User: The target is the bacterial single-stranded-DNA-specific exonuclease RecJ: MTRVLTDRDTGDETLALYAPLDVLAWRYEQLEQAGYPVLVALELAENPGVDLHRACEMLGNGASVEDAVRILV
The starting antibody Fv, numbered sequentially along each chain (H: heavy, L: light; target residues unprefixed): VH: QVQLVQSGAEVKKPGASVKVSCKASGYISTKDSIHWVRQAPGQRLEWMGWILIGYDLTRYSQKFQDRVTITRDTSTTTAYMELSSLRSEDTAVYYCALMRTATARLALDIWGQGTMVTVSS VL: DIVMTQSPDSLAVSLGERATINCKSSQSSYTPPLGKNVLAWYQQKPGQPPNLLIYWASTRYSGVPDRFSGSGSGTDFTLTISSLQAEDVAVYYCHQEYGSRSTFGGGTKVEIK

Predicted complex (target, then binder):
């Protein structure tokens, strides 16, 4: 399964190099949009034990970033 | 214009602790991180850890995790690095540096002036 | 943890000539969520903090002269100074961000021959 990823600085499009790792790009995008800082979003996206829906719900329900990380990791 | 200003030089004895401050001025996002990097005289840069500006969340280098504590004061936009059980090998310049995350560069674009910590008997 | 190895440890280059610095990482710097090789280069002059030159392996930071260029991908990276100037005498460091952790290379001292 392949997705087109867009470079934020240049606008260039790239193909995901490995499936299911286009899932990692999707997870990162959702986490960032939910409000996680980049360093945290990358860490959570790459952790298979982190449920994406739960992580995004926590911030949507008003949890702080540090509380969410404490619970999810 | 963002600036990082660090506390002054320190002289310590072996076994003591040191706490270096790093005050940020100018616009800083709560999602930005302050990194601590040290450099012994004539030696390489060593990353020690980071803290998020707006959150009490840290990550540490494996080398330093047992002796370093990084904290912050949100009311003054100041980060702190405390290194315990000092020994002569800890003599170094300690830098703080800002990683701005708005563009996902993941690079240290603003640096403090450095704080010399000397550990001697 | 990641080990970053720079070569050479030092080099001397005549004014106006090309300087080439290599950096090898024990782990790929490619970050799939970003689609980037997350590798940076810094310049450090004596008595000063480091200054960012290059990020994402090949993107020059604002205000950095065109003579500085970065290339490479995965584990092998190069910083090139196309025409060395006197003010380029410094130590150069590569830097990788991985897994919310960070690592610097050992540094390369560049001098005028």
């Amino acid at each position: 399964m392949t997705r087109v990823l867009t470079d934020r600085d240049t606008g260039d499009e790239t193909l995901a190099l490995y499936a299911p790792l286009d899932v990692l790009a999707w997870r990162y995008e959702q986490l960032e949009q939910a409000g996680y800082p980049v360093l945290v979003a990358l860490e959570l996206a790459e952790n298979p034990g982190v449920d994406l829906h739960r992580a995004c719900e926590m911030l949507g329900n008003g949890a702080s970033v540090e509380d969410a990380v404490r619970i999810l990791v | 214009q963002v600036q990082l200003v660090q506390s002054g030089a320190e002289v310590k004895k072996p076994g003591a602790s040191v706490k270096v401050s790093c005050k940020a001025s100018g616009y800083i996002s709560t999602k930005d991180s302050i990194h601590w990097v040290r450099q012994a005289p004539g030696q390489r840069l060593e990353w020690m850890g980071w803290i998020l500006i707006g959150y009490d969340l840290t990550r540490y280098s494996q080398k330093f995790q047992d002796r370093v504590t990084i904290t912050r004061d949100t009311s003054t936009t100041t980060a702190y690095m405390e290194l315990s059980s000092l020994r002569s090998e800890d003599t170094a310049v300690y830098y703080c540096a800002l990683m701005r995350t708005a563009t996902a560069r993941l690079a240290l674009d603003i640096w403090g002036q450095g704080t010399m910590v000397t550990v001697s008997s | 943890d990641i080990v970053m190895t720079q070569s050479p440890d030092s080099l001397a280059v005549s004014l106006g000539e090309r300087a080439t610095i290599n950096c090898k990482s024990s782990q790929s710097s490619y970050t799939p969520p970003l689609g980037k090789n997350v590798l940076a280069w810094y310049q450090q002059k004596p008595g000063q903090p480091p200054n960012l030159l290059i990020y994402w392996a090949s993107t020059r930071y604002s205000g950095v002269p065109d003579r500085f260029s970065g290339s490479g991908s995965g584990t092998d990276f190069t910083l090139t100074i196309s025409s060395l100037q006197a003010e380029d005498v410094a130590v150069y460091y590569c830097h990788q961000e991985y897994g919310s952790r960070s690592t610097f290379g050992g540094g390369t001292k560049v001098e005028i021959k």

Model: All structures and binding effects here are computed predictions, not laboratory measurements.

User: Does L:P33D/L:S100G retain, exceed or fall short of the binding of the template, meaning the best design so far?

Model: It falls far short in the prediction, with no reliable pose. In the template, L:P33 rests against L24, Y28 and L42, and L:S100 hydrogen-bonds to E43 and the L39 backbone. Aspartate probably suits that hydrophobic patch poorly, and glycine lacks serine's hydroxyl.

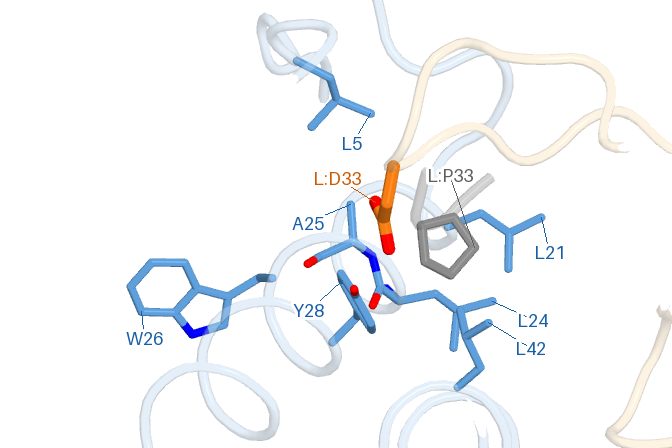
L:P33D overlaid on the template pose near L24, Y28 and L42, with the old side chain gray, the new orange and the target blue. In every panel, a dashed line is a polar contact in that particular model; the text follows the consensus of the predictions, so the two can differ.

User: How does H:K31R/H:T101S bind by comparison?

Model: More weakly, the model predicts, and its placement is uncertain. H:K31 lies against G35 and P37, and H:T101 against V38. Arginine's broader tip or threonine's lost methyl could disturb that fit.

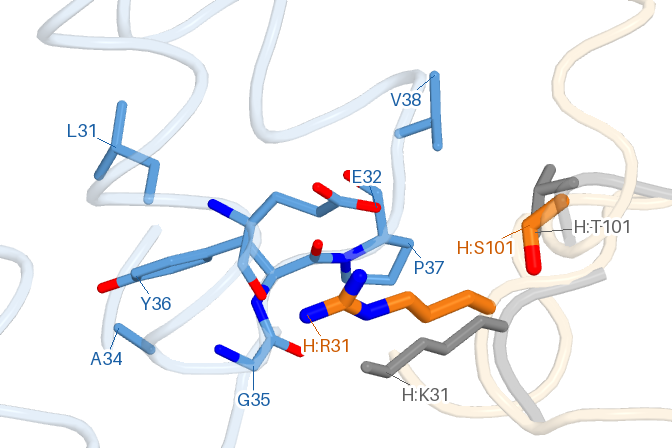
H:K31R/H:T101S overlaid on the template pose near G35, P37 and V38.

User: Is H:D56F/L:P33R better or worse?

Model: Predicted binding is far worse, without a dependable pose. H:D56 only grazes E66, whereas L:P33 has hydrophobic partners. Both charged replacements of this proline accompany large losses, suggesting it matters, though neither comes alone.

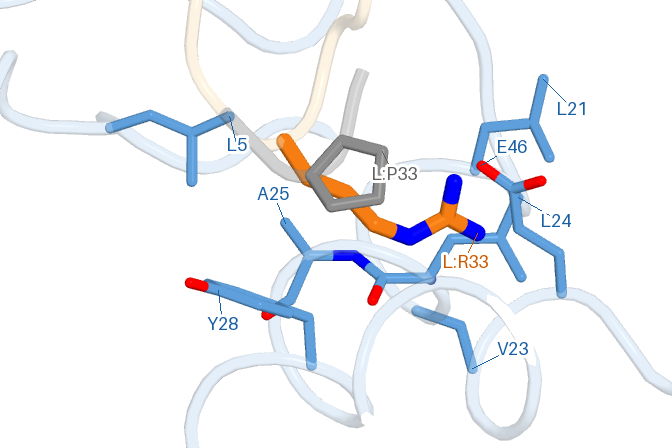
L:P33R overlaid on the template pose near L24, Y28 and E46.

User: Does H:D56G/H:L57I gain or lose affinity?

Model: It loses predicted affinity, and no pose is trustworthy. H:L57 contacts V69 in the template. Isoleucine's earlier branching may spoil that fit, or glycine may loosen CDR-H2.

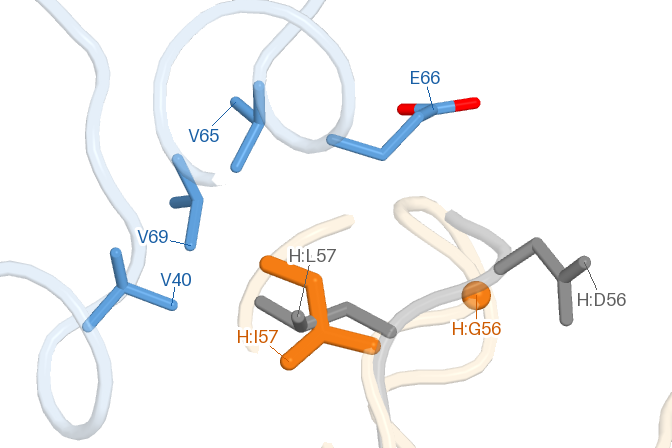
H:D56G/H:L57I overlaid on the template pose near E66 and V69.

User: Does H:Y55F/L:Y30N match the template's binding?

Model: It roughly retains it in the model. Phenylalanine keeps tyrosine's packing against P37 and V65 but loses E66, so the hydroxyl seems dispensable. Neither residue at L:30 touches the target consistently. The template remains the starting design.

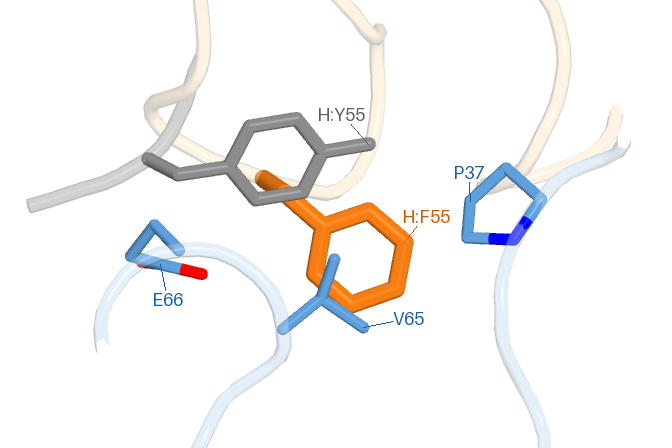
H:Y55F beside P37, V65 and E66.

User: How does H:K31F/L:L34M compare?

Model: It is predicted to bind far more weakly, with no settled pose. A rigid ring may fit poorly where H:K31 meets G35 and P37, or methionine may not reproduce the packing of L:L34 against Y28 and L42.

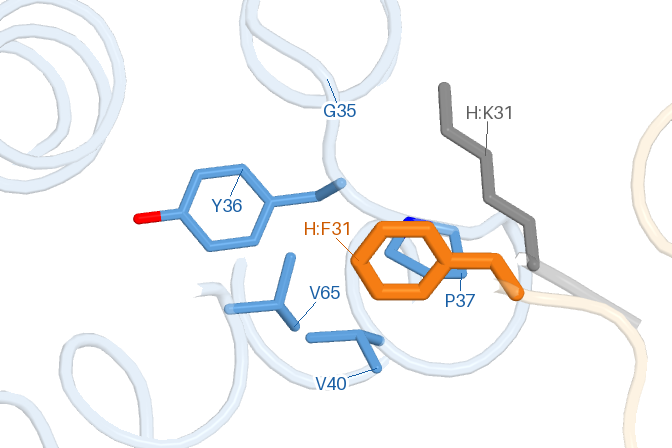
H:K31F overlaid on the template pose near G35 and P37.

User: Would L:E97Q/L:Y98R be a better or worse one to order?

Model: Far better by prediction, and it becomes the template. L:Q97 contacts L39 as glutamate did, while L:98 has no lasting contact before or after. H:D56 gains a backbone hydrogen bond to E66, and L:S100 loses its bonds to L39 and E43. These contacts hardly explain the gain. Making CDR-L3 more positive may suit a target presenting E43 and E46.

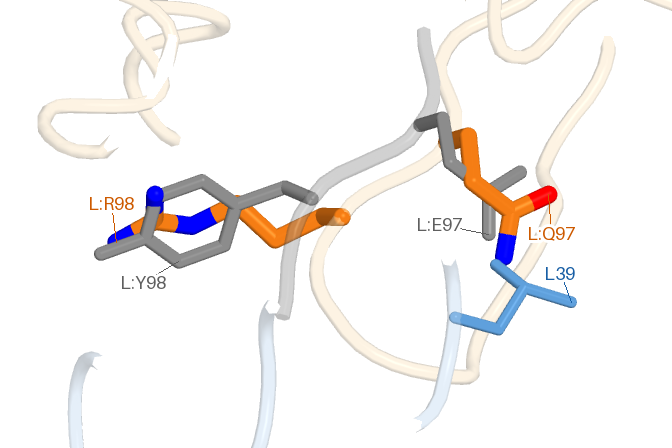
L:E97Q/L:Y98R beside L39.

User: What happens to affinity with H:S33K/L:G99M?

Model: Predicted affinity drops sharply, and the pose is unresolved. Both original residues are small and just brush L39, so long side chains may crowd it.

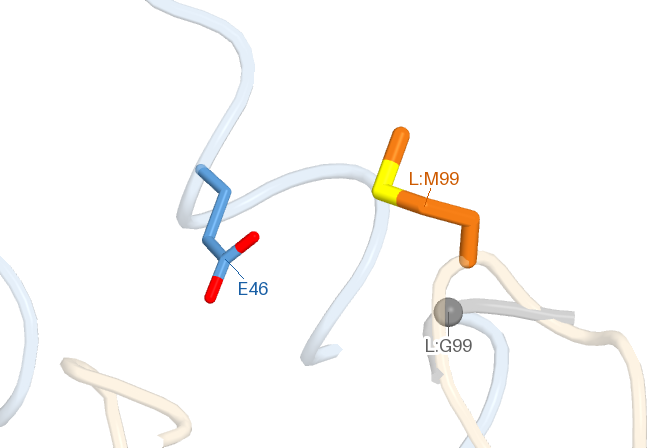
L:G99M overlaid on the template pose near E46.

User: Does H:D56G/H:M99L exceed, retain or fall short of the template's binding?

Model: It falls short in the model. Leucine contacts L39 as methionine did, but H:56 loses its backbone hydrogen bond to E66. Both variants carrying H:D56G decline, so glycine's flexibility is a plausible, unproven cause.

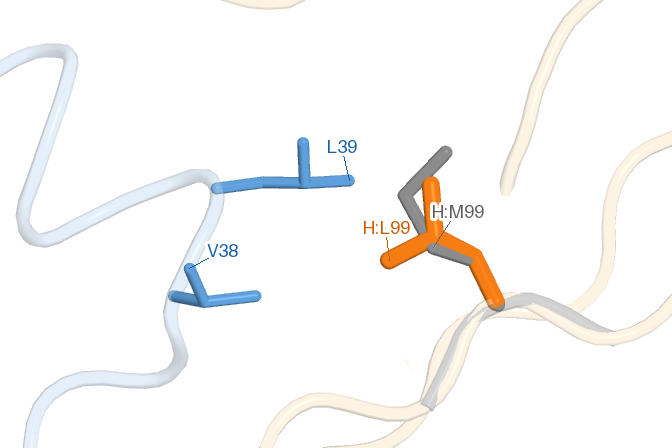
H:M99L beside V38 and L39, with the old binder overlaid on the new pose.

User: How does H:Y55D/H:T101D bind?

Model: More tightly, the model predicts, so this is the new template. H:D55 gives up tyrosine's P37 contact but hydrogen-bonds to the backbone of V65 and E66. H:D101 keeps threonine's packing and hydrogen bond to the V38 backbone, and adds P37. H:L57 gains E66, while H:L106 loses L42 and H:D56 its backbone bond.

Both target sites lie where helices begin, and exposed backbone NH groups there welcome carboxylates. That may outweigh the repulsion between E66 and nearby H:D55 and H:D56, though neither substitution can be credited alone.

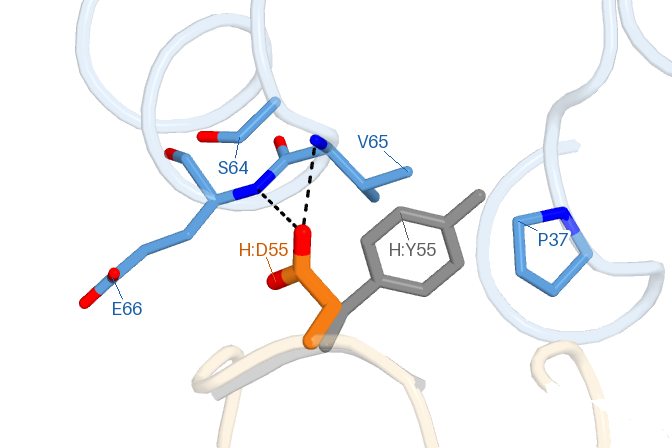
H:Y55D beside P37, S64, V65 and E66.

User: Is H:H35V/H:R59N better or worse?

Model: Neither; predicted binding is about the same, and the template stays. H:35 loses its faint L39 contact and H:59 its salt bridge to E43. Contacts with G35, P37 and V69 also slip, but L:P33 reaches A45 and L:S100 gains a backbone hydrogen bond to E43. The salt bridge appears replaceable.

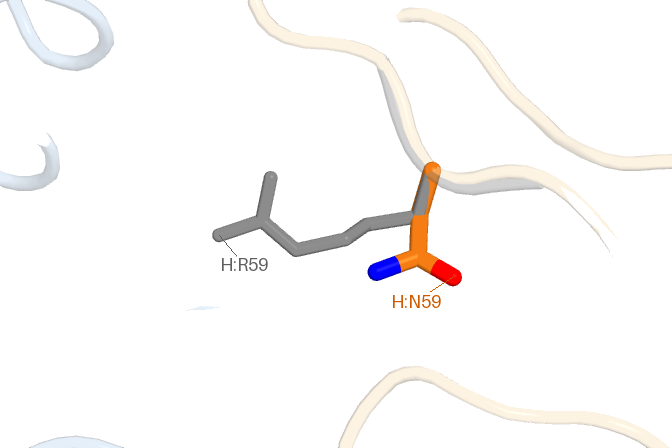
H:R59N, with the old binder overlaid on the new pose.

User: Does H:D55I/H:D101Y lose or gain affinity?

Model: It loses a great deal in the prediction. Isoleucine packs against P37 and V65, and tyrosine hydrogen-bonds to E32 while touching P37 and V38, but the aspartates' bonds to the target backbone vanish. The pose shifts, shedding other contacts with V38, L39 and L42. Bulk apparently cannot replace those bonds.

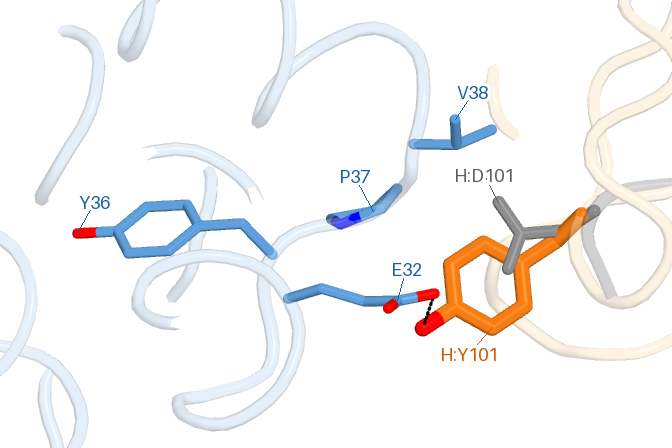
H:D101Y near E32, P37 and V38, with the old binder overlaid on the new pose.

User: Does H:L52Y/H:L57E retain the template's binding, exceed it or fall short?

Model: It is predicted to fall short. H:Y52 keeps P37 but trades V65 for L39 and V40, hydrogen-bonding to the V40 backbone. H:E57 swaps V40 for V65, and H:D55 loses its packing against E66. A further acid among valines and beside E66 is probably unwelcome.

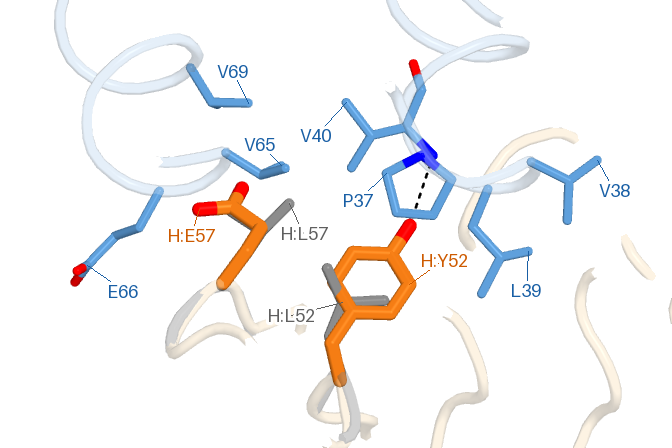
H:L52Y/H:L57E near P37, V40, E66 and V69, with the old binder overlaid on the new pose.

User: How does H:H35G/H:D101P compare?

Model: Modelled binding is far weaker. Proline still touches V38 but loses P37 and the backbone hydrogen bond, and H:A104 leaves V38, though L:P32 reaches L15. H:35 loses only its faint L39 contact. Since valine there seems tolerated, proline is the likelier cause, but glycine could also leave a cavity.

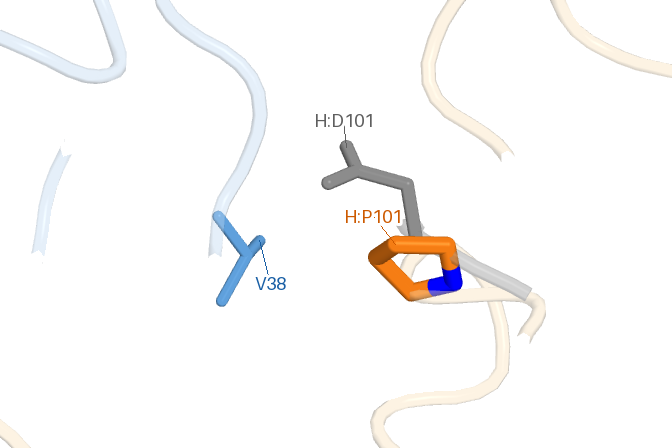
H:D101P beside V38, with the old binder overlaid on the new pose.

User: Is H:L52E/H:L106V a better or worse choice?

Model: Far worse, by prediction. H:E52 keeps P37 but loses V65, and neighbouring H:D55 loses its hydrogen bond and packing there. The shorter H:V106 only skims V38 and L39, where leucine packs. Both sites seem to favor leucine's nonpolar reach.

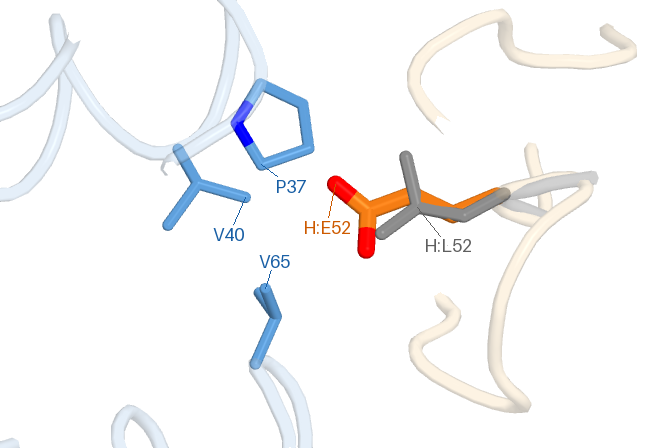
H:L52E near P37, V40 and V65, with the old binder overlaid on the new pose.

User: Does H:W50V/L:S100K gain or lose affinity?

Model: Neither, in the model, so the template stays. Valine loses tryptophan's L39 contact, while lysine lies against E43, which serine barely reaches. The two effects may cancel, or both may be small.

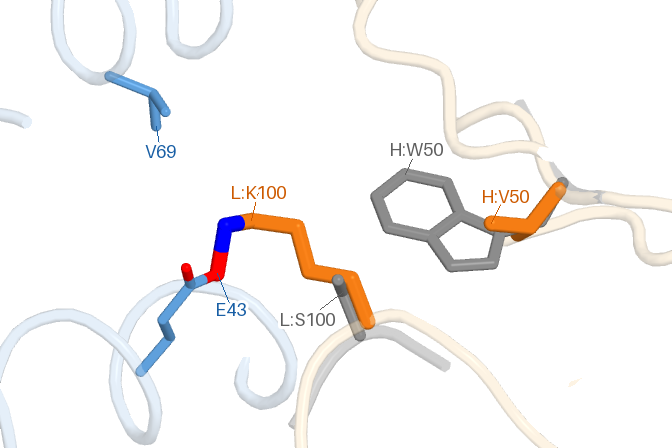
H:W50V/L:S100K near E43 and V69, with the old binder overlaid on the new pose.

User: Does H:D101K/L:S100H exceed, retain or fall short of the template's binding?

Model: It falls short in the prediction. H:K101 forms a salt bridge with E32 but gives up P37, V38 and the backbone hydrogen bond. L:H100 only grazes E43, like serine, and H:L106 regains L42. The salt bridge seems a poor exchange for the V38 bond.

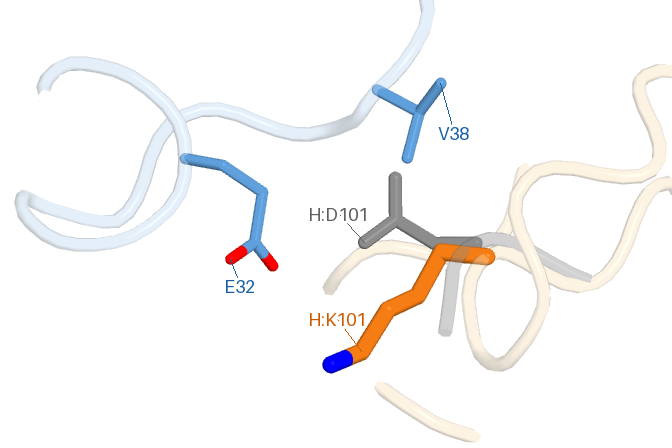
H:D101K near E32 and V38, with the old binder overlaid on the new pose.

User: Which design is best overall, and what does this target want?

Model: The best carries H:Y55D/H:T101D/L:E97Q/L:Y98R, with a confidently modelled interface and far better predicted binding than the start: VH: QVQLVQSGAEVKKPGASVKVSCKASGYISTKDSIHWVRQAPGQRLEWMGWILIGDDLTRYSQKFQDRVTITRDTSTTTAYMELSSLRSEDTAVYYCALMRDATARLALDIWGQGTMVTVSS VL: DIVMTQSPDSLAVSLGERATINCKSSQSSYTPPLGKNVLAWYQQKPGQPPNLLIYWASTRYSGVPDRFSGSGSGTDFTLTISSLQAEDVAVYYCHQQRGSRSTFGGGTKVEIK

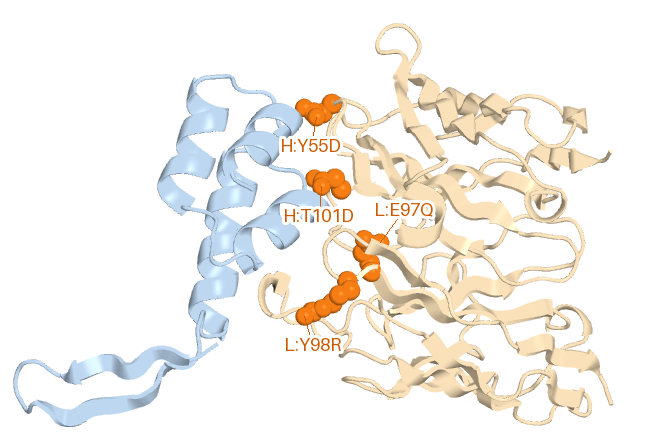
The final complex, with the target pale blue, the binder pale orange and the changed side chains as orange spheres.

The predictions favor nonpolar cover for the target's hydrophobic surface: H:L52 and H:L57 over P37, V40, V65 and V69; H:M99, H:A104 and H:L106 around V38 and L39; and L:P33 and L:L34 against the patch formed by L24, Y28 and L42. They also favor short hydrogen-bond acceptors, H:D55 and H:D101, at the backbone of V65, E66 and V38, along with L:Q97 and L:R98 in CDR-L3. H:W50 and H:R59 appear more negotiable.

Because substitutions come in pairs, individual effects remain inferences. The predictions argue against charges at L:33, H:52 and H:57, long side chains at H:33 and L:99, glycine at H:56, and giving up the backbone bond of H:101 to reach E32.